User: The target is UPF0102 protein EDM74_11355, from Armatimonadota, and the binder is a nanobody.

Target sequence: MPNLRRVGREAEDRAAAYLESLGYTVIARRFQARHGEIDLVALDGATMVFVEVKMRRGAESHPEDAVDRTKKKRIVESAREFLEAYEGPDVEVRFDVVTVASGRLTHLPDAFWPED

Starting nanobody: DVQLVESGGGLVQPGGSLRLSCAASGFTSSLKVMGWFRQAPGKEREFIGAINIGLGYTFYAVSVKGRFTISRDNSKNTLYLQMNSLRPEDTAVYYCAAGGRYEVFNAESYDYWGQGTLVTVSS

Modelled complex:
């Protein structure tokens, strides 16, 4: 049985390479926050992009349907912790989802935002 | 390759200040990030702060933000850590690190490490 952490890292590596091919600069991977984790953080010009990487294993719902309300809250809180560490020019903030399935990659920019 | 040499560690009283230096030599033009980590006895190595070279963005651990400042002197290839308002929990060996990727938080993204310099904060 494959190591799930190794498989997860491979999906994150594919997502990071894809984002870099779009001209993004990846500045963090697996950022650990108090109550969650951010899979990738990248810069798209003046936009700081917090990326959730998902793996699909079969006939599942669309990527935009897969991040539930609790997970979104944890990602947003983790992004706030990341921004506390950051000292630099003001940035816009965006939350993206990247889904990796069987060698295919789907990128959903601006997939969700904080409810407030 | 790149070599990093830290200096400036020592004994300081709580509330005091200390400035650490990290001199970089070798093929430093390949570096994208320089940063500081620390390790207290029996603990894992902890990220303190880093500067993304070229992009100019700086990052600090929450535990030190507002007290510690990173700066860089390009003419001397030297990274500095100014530590103010020092506390006993800041006692650790401080390491300078550098890498060719823009990622700042994970120690595994850093290719080069100094030998460390000891900072002791005690009465």
């Amino acid at each position: 049985m494959p190591n799930l952490r190794r498989v997860g890292r491979e999906a994150e590596d594919r997502a990071a390479a894809y984002l870099e091919s779009l001209g993004y600069t990846v500045i963090a991977r697996r950022f650990q926050a108090r109550h969650g984790e951010i899979d990738l953080v990248a810069l798209d010009g003046a936009t700081m992009v917090f990326v959730e990487v998902k793996m699909r294993r079969g006939a599942e719902s669309h990527p935009e349907d897969a991040v539930d309300r609790t997970k979104k809250k944890r990602i947003v809180e983790s992004a706030r912790e990341f921004l506390e560490a950051y000292e630099g020019p003001d940035v816009e903030v965006r939350f993206d989802v990247v889904t990796v399935a069987s060698g295919r990659l789907t990128h959903l920019p601006d997939a969700f935002w904080p409810e407030d | 390759d790149v070599q990093l040499v830290e200096s400036g560690g020592g004994l300081v009283q709580p509330g005091g200040s200390l400035r650490l230096s990290c001199a970089a030599s070798g093929f430093t033009s390949s570096l994208k990030v320089m940063g500081w980590f620390r390790q207290a006895p029996g603990k894992e190595r902890e990220f303190i702060g880093a500067i993304n070279i070229g992009l100019g963005y700086t990052f600090y651990a929450v535990s030190v933000k507002g007290r510690f400042t990173i700066s860089r002197d390009n003419s001397k290839n030297t990274l500095y850590l100014q530590m103010n308002s020092l506390r006993p929990e800041d006692t650790a060996v401080y390491y300078c690190a550098a890498g060719g990727r823009y990622e700042v938080f994970n120690a595994e993204s850093y290719d080069y490490w100094g030998q460390g310099t000891l900072v002791t904060v005690s009465s």

Where is the site?

Model: It spans target strand residues such as I27, A28, R29, F31 and L43, a helix carrying F82 and A85, and the loop from Y86 to P89. Numbering is sequential along each chain, with no antibody scheme. Every structure and binding verdict here comes from computation, not experiment. Each design is built on the incumbent, the best so far, and compared with it.

User: What does F105W do?

Model: Binder F105, in CDR3, rests against target A28, F31, F82 and A85. With tryptophan, the design scores far below the start. It cannot be placed on the target reliably, possibly because the larger ring does not fit. F105 stays.

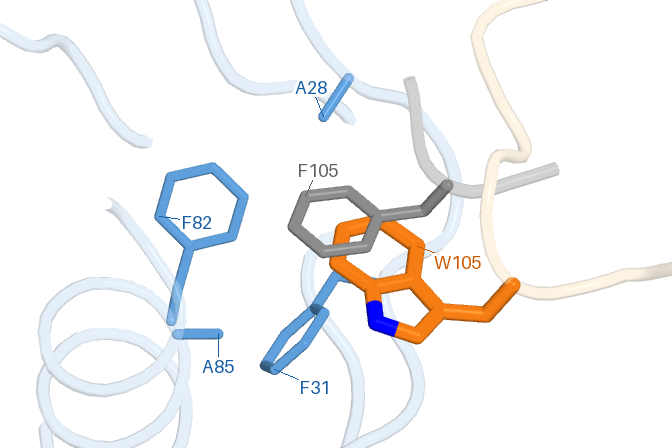
F105W near target A28, F31, F82 and A85, with the old side chain gray, the new one orange and target residues blue. These views use one predicted model apiece and draw its polar contacts as dashes; the text goes by what most predictions agree on, which may be fewer bonds.

User: And T58P with Y102F?

Model: Binder T58 shares a backbone hydrogen bond with target E87, and binder Y102 lies against target T25. The pair makes a poorer predicted binder and is dropped. P58 keeps the backbone bond, while F102 meets target I27 and A28 and bonds to the R29 backbone. These contacts do not explain the loss, and neither substitution can be blamed alone.

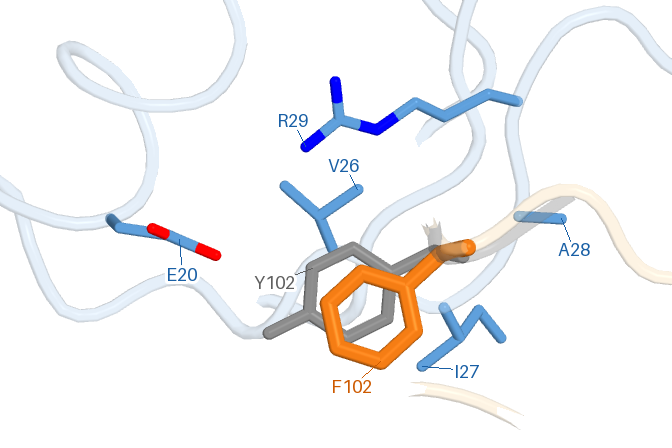
Y102F near target I27, A28 and R29, with the old binder laid onto the new pose.

User: How about N52L with N106H?

Model: Binder N52 grazes target I27, and binder N106 hydrogen-bonds to the backbone of target R29. This design scores above the start and becomes the incumbent. L52 settles against I27, while H106 keeps the R29 bond, bonds to the target R30 backbone and leans on that residue. Either the hydrophobic pairing or the added polar contact could be responsible.

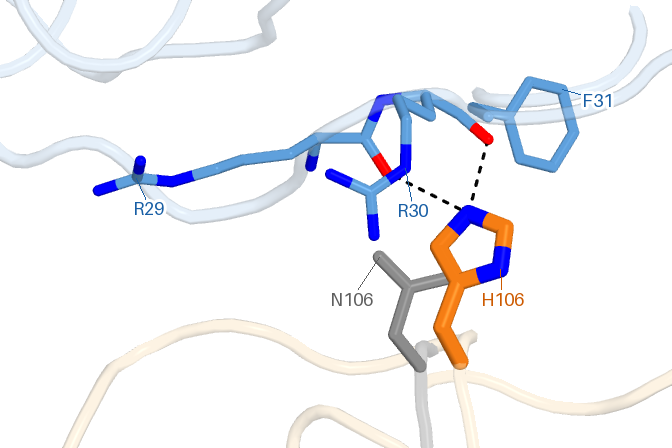
N106H with target R29, R30 and F31.

User: What happens with Y57I?

Model: In CDR2, Y57 lies across target L43, Y86 and P89. Isoleucine scores below the incumbent. It retains only Y86, which suggests that a short, branched side chain cannot span the patch the ring covers.

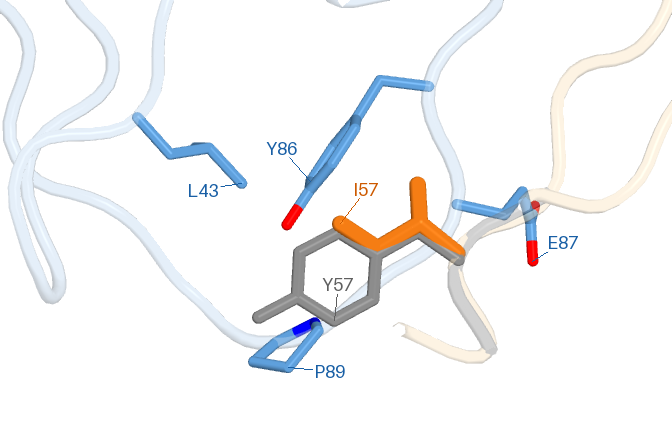
Y57I beside target L43, Y86, E87 and P89.

User: And L55I?

Model: Binder L55 only brushes target T25 and L43. The design scores about level with the incumbent, so leucine stays. I55 sits more firmly against L43, but the two hydrophobic isomers appear to serve equally well.

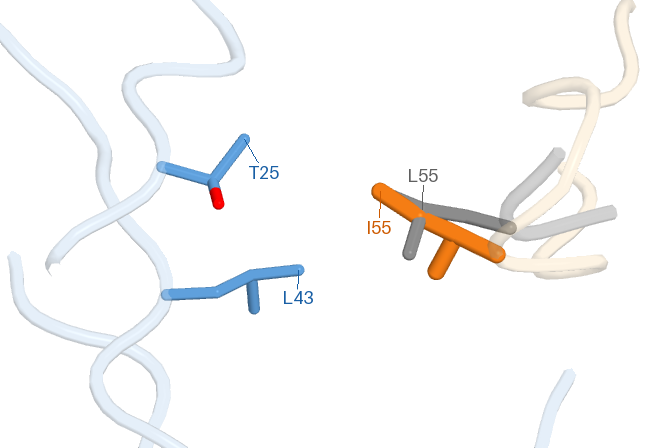
L55I with target T25 and L43.

User: What about E103K?

Model: Binder E103 lies along target R29 and forms a salt bridge with it. Lysine gives a far poorer predicted binder. No dependable pose emerges, plausibly because an attraction to the arginine becomes a repulsion.

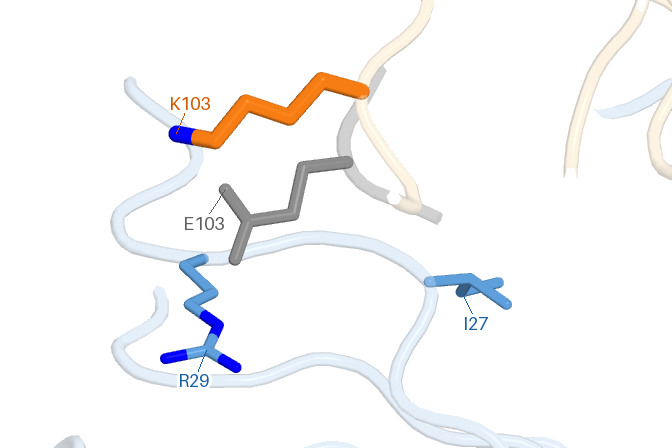
E103K near target I27 and R29.

User: How does L55S fare?

Model: This replaces the leucine that skims target T25 and L43, and the design scores below the incumbent. S55 has no consistent contact, although other binder residues gain contacts with target I27. Since isoleucine is tolerated, even light hydrophobic cover here seems useful.

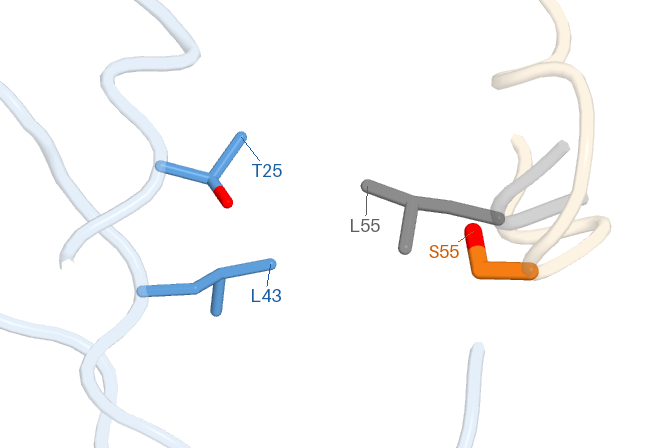
L55S beside target T25 and L43.

User: What do R101E and E103N do together?

Model: Binder R101 holds a positive charge near target R29, the salt-bridge partner of binder E103. The result is a better predicted binder, and both substitutions carry forward. E101 has no stable partner, while N103 stays against R29 and hydrogen-bonds to its backbone. The salt bridge is therefore dispensable in this combination. Relief of charge repulsion may help, as may the new bond, but their effects are not separated.

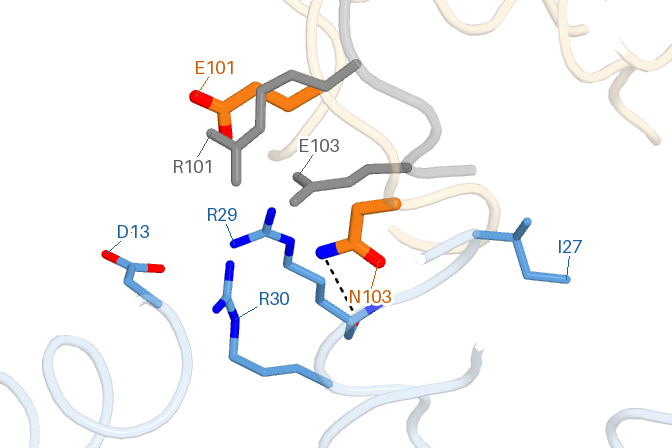
R101E and E103N with target D13, I27, R29 and R30.

User: And Y57N?

Model: Binder Y57 still covers target L43, Y86 and P89. Asparagine scores below the incumbent. It touches Y86 and hydrogen-bonds to it, but loses L43 and P89, as isoleucine does. Broad ring contact apparently matters more than that polar bond.

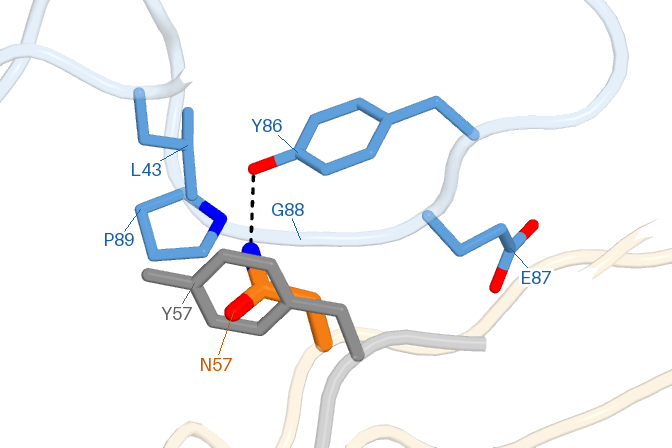
Y57N near target L43 and the loop from Y86 to P89.

User: What does V104G do?

Model: Binder V104 makes only glancing contact with target I27. The glycine design scores above the incumbent and replaces it. G104 merely brushes target F31 and Q32, but its neighbours rearrange. Binder E101 gains a salt bridge with target R30, and binder Y102 trades target I27 for A28 and a backbone bond with R29. Meanwhile, binder F105 loses target F82, and binder H106 loses its R30 bond. Glycine's flexibility probably lets CDR3 settle more favorably overall.

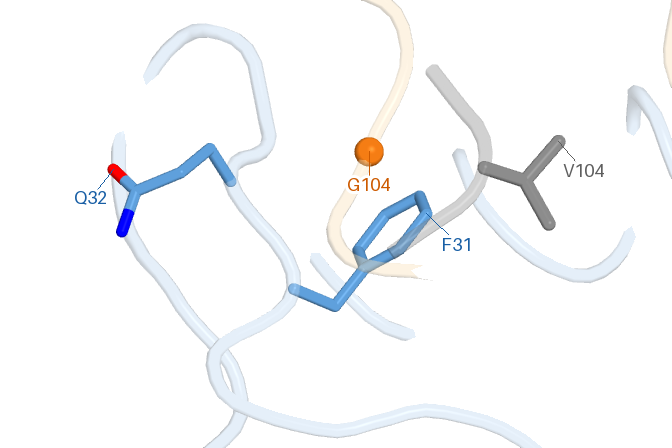
V104G near target F31 and Q32, with the old binder laid onto the new pose.

User: What about G104L?

Model: Replacing the glycine that grazes target F31 and Q32 with leucine yields a poorer predicted binder. The pose shifts, and L104 hardly reaches target I27. Binder E101 loses its salt bridge, and Y102 leaves target A28 and R29 for T25 and I27. Leucine seems to disrupt the loop's arrangement while offering little in return.

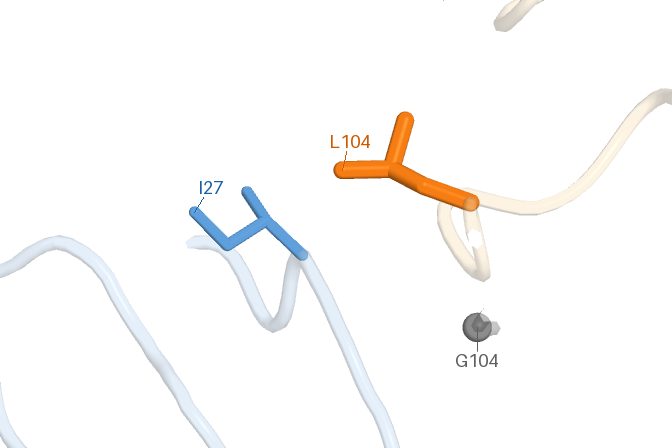
G104L and target I27, with the old binder overlaid on the new pose.

User: And G104F?

Model: Starting from the same light contact with target F31 and Q32, this design roughly ties with the incumbent, which keeps G104. The pose shifts and the same E101 and Y102 contacts disappear, but F104 presses against target A28 and F82. That aromatic packing may repay the loss in a way leucine cannot.

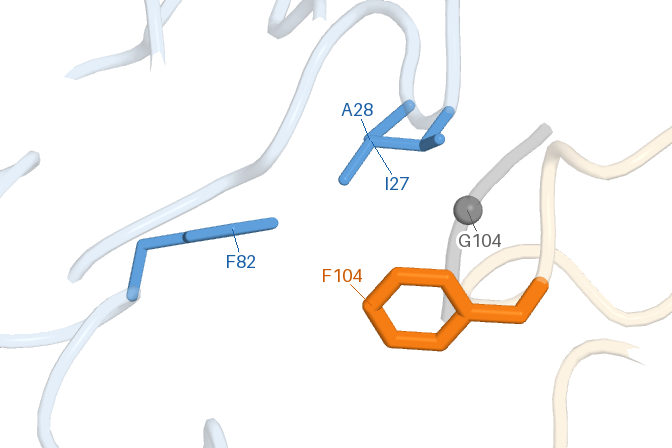
G104F near target I27, A28 and F82, with the old binder overlaid on the new pose.

User: How do G104V and H106N fare together?

Model: Both restore starting residues, at a point where G104 skims target F31 and Q32 and H106 rests on Q32. The design scores below the incumbent. V104 grazes target I27, N106 finds no lasting contact, and the salt bridge to target R30 goes, along with Y102's hold on target A28 and R29. The resemblance to G104L points to valine, though losing histidine may contribute.

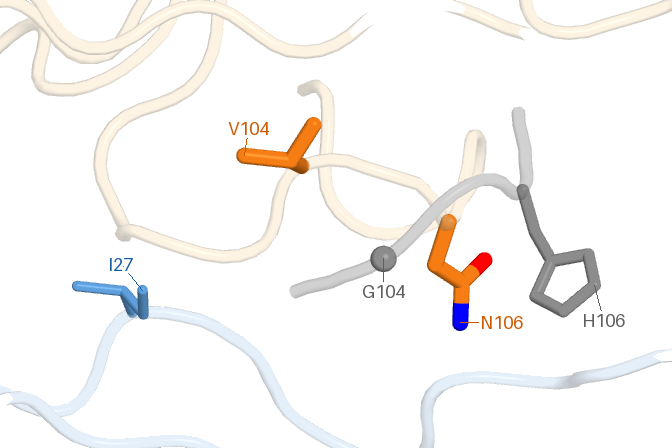
G104V and H106N with target I27, the old binder laid onto the new pose.

User: What happens with L52I?

Model: Binder L52 sits against target I27. Isoleucine scores far below the incumbent. It still contacts I27, but the pose shifts and CDR3 loses the R30 salt bridge and Y102's contacts with target A28 and R29, despite gains at binder F105 and H106. Branching next to the backbone may alter how the whole nanobody seats.

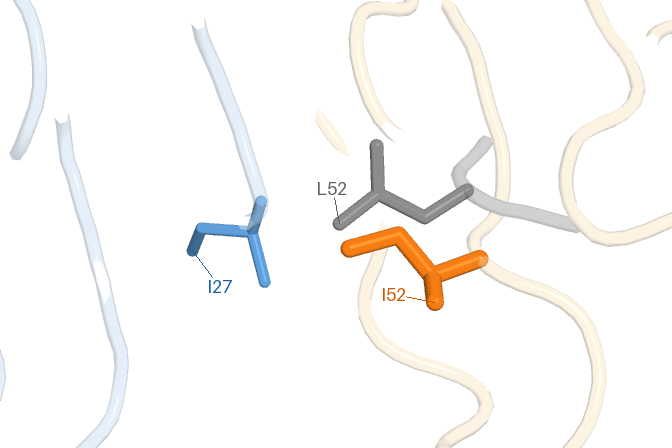
L52I beside target I27.

User: And L55I with H106M?

Model: Binder L55 lightly touches target T25, I27 and L43, and binder H106 leans on target Q32. Predicted binding is essentially unchanged, and neither substitution is kept. I55 brushes I27 and L43, while M106 has no regular partner. The histidine's contact with Q32 may be worth little in this pose.

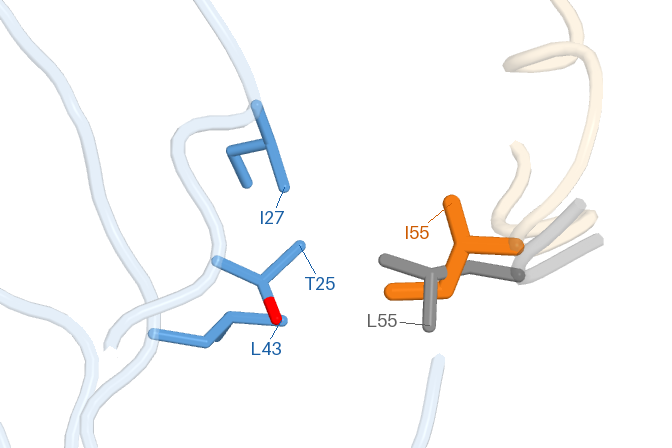
L55I with target T25, I27 and L43.

User: What does Y102F do alone?

Model: Binder Y102 now nestles among target A28, F31 and F82, with a backbone bond to R29. Phenylalanine makes a better predicted binder and becomes part of the incumbent. It keeps all those contacts, and binder F105 regains target F82. This nonpolar patch probably prefers a ring without a hydroxyl, which is costly to bury. The earlier design with this substitution also carried T58P and had different neighbouring residues.

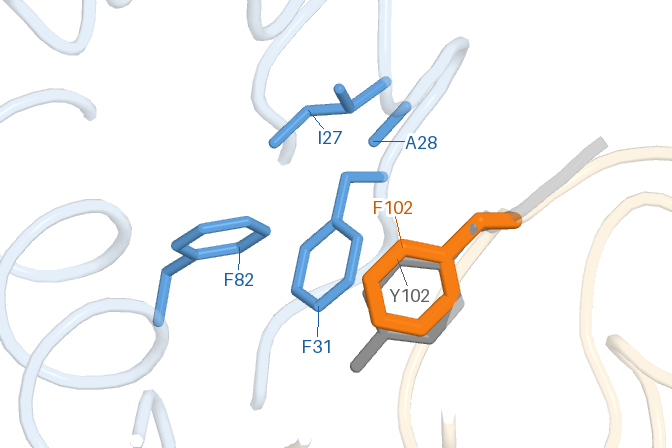
Y102F among target I27, A28, F31 and F82.

User: What about F59I with F102Y?

Model: Binder F59 lies against target F82, A85 and Y86, while F102 contacts target A28, F31, F82 and the R29 backbone. The design scores far below the incumbent. I59 only skims A85 and Y86, Y102 moves to target T25 and I27, and the R30 salt bridge is lost. Tyrosine is already the less favored residue at 102, and removing the ring at 59 likely adds to the cost, though F59I is not tested alone.

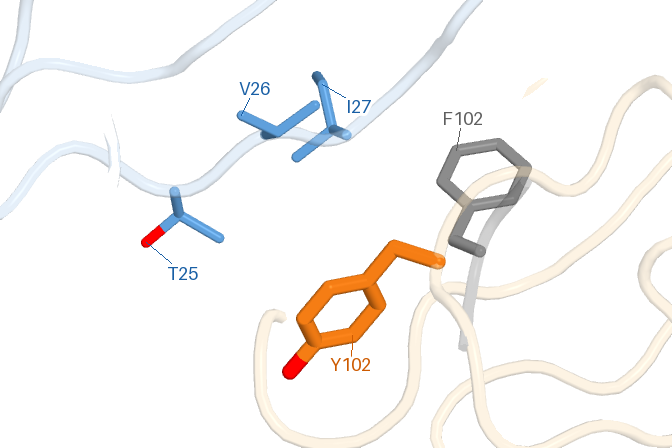
F102Y near target T25, V26 and I27, with the old binder laid onto the new pose.

User: And F102I?

Model: This removes the ring that meets target A28, F31 and F82, and it gives a poorer predicted binder. I102 keeps A28 and the backbone bond with target R29 but reaches neither phenylalanine, suggesting that contact between aromatic rings matters here.

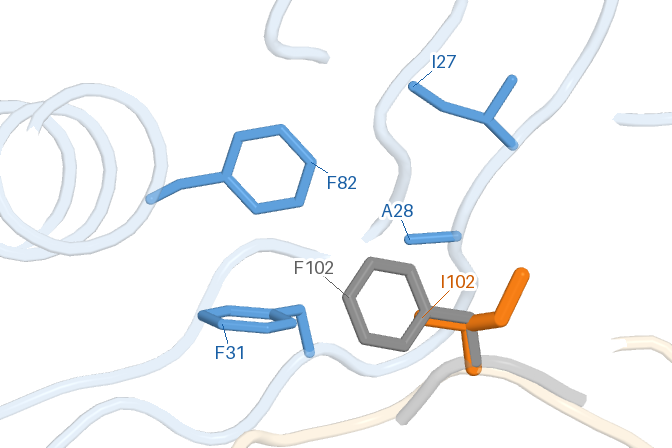
F102I with target I27, A28, F31 and F82.

User: Which design is best overall, and what does this target want from a binder?

Model: The best carries N52L, R101E, Y102F, E103N, V104G and N106H. It scores far above the start, with a confidently predicted interface.

Final nanobody: DVQLVESGGGLVQPGGSLRLSCAASGFTSSLKVMGWFRQAPGKEREFIGAILIGLGYTFYAVSVKGRFTISRDNSKNTLYLQMNSLRPEDTAVYYCAAGGEFNGFHAESYDYWGQGTLVTVSS

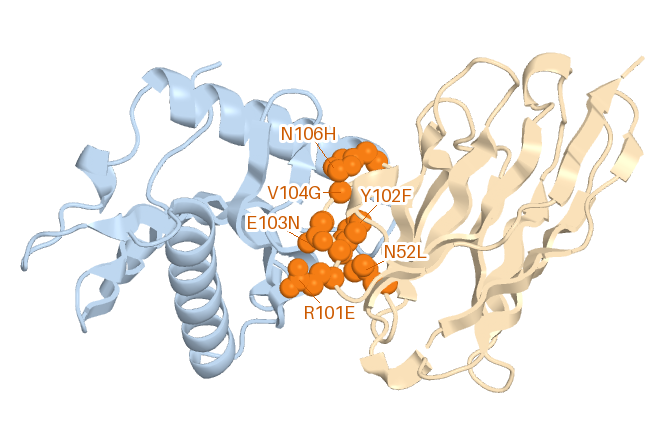
The whole final complex, with the target pale blue, the binder pale orange and side chains that differ from the start as orange spheres.

The predictions favor aromatic rings over the target's hydrophobic surface: binder Y57 on target L43, Y86 and P89, binder F59 on F82, A85 and Y86, and binder F102 and F105 around F31 and F82. They also favor leucine at binder 52 against target I27, and leucine or isoleucine at 55. Binder T58, Y60 and K65 hydrogen-bond to the target backbone at E87, A85 and E84, though their individual worth is untested.

Near target R29 and R30, the favored combination is an acidic E101 and a hydrogen-bonding N103, with glycine at 104, where phenylalanine does about as well. The predictions argue against lysine at 103, tryptophan at 105, isoleucine at 52, serine at 55, valine or leucine at 104, and giving up the rings at 57 or 102.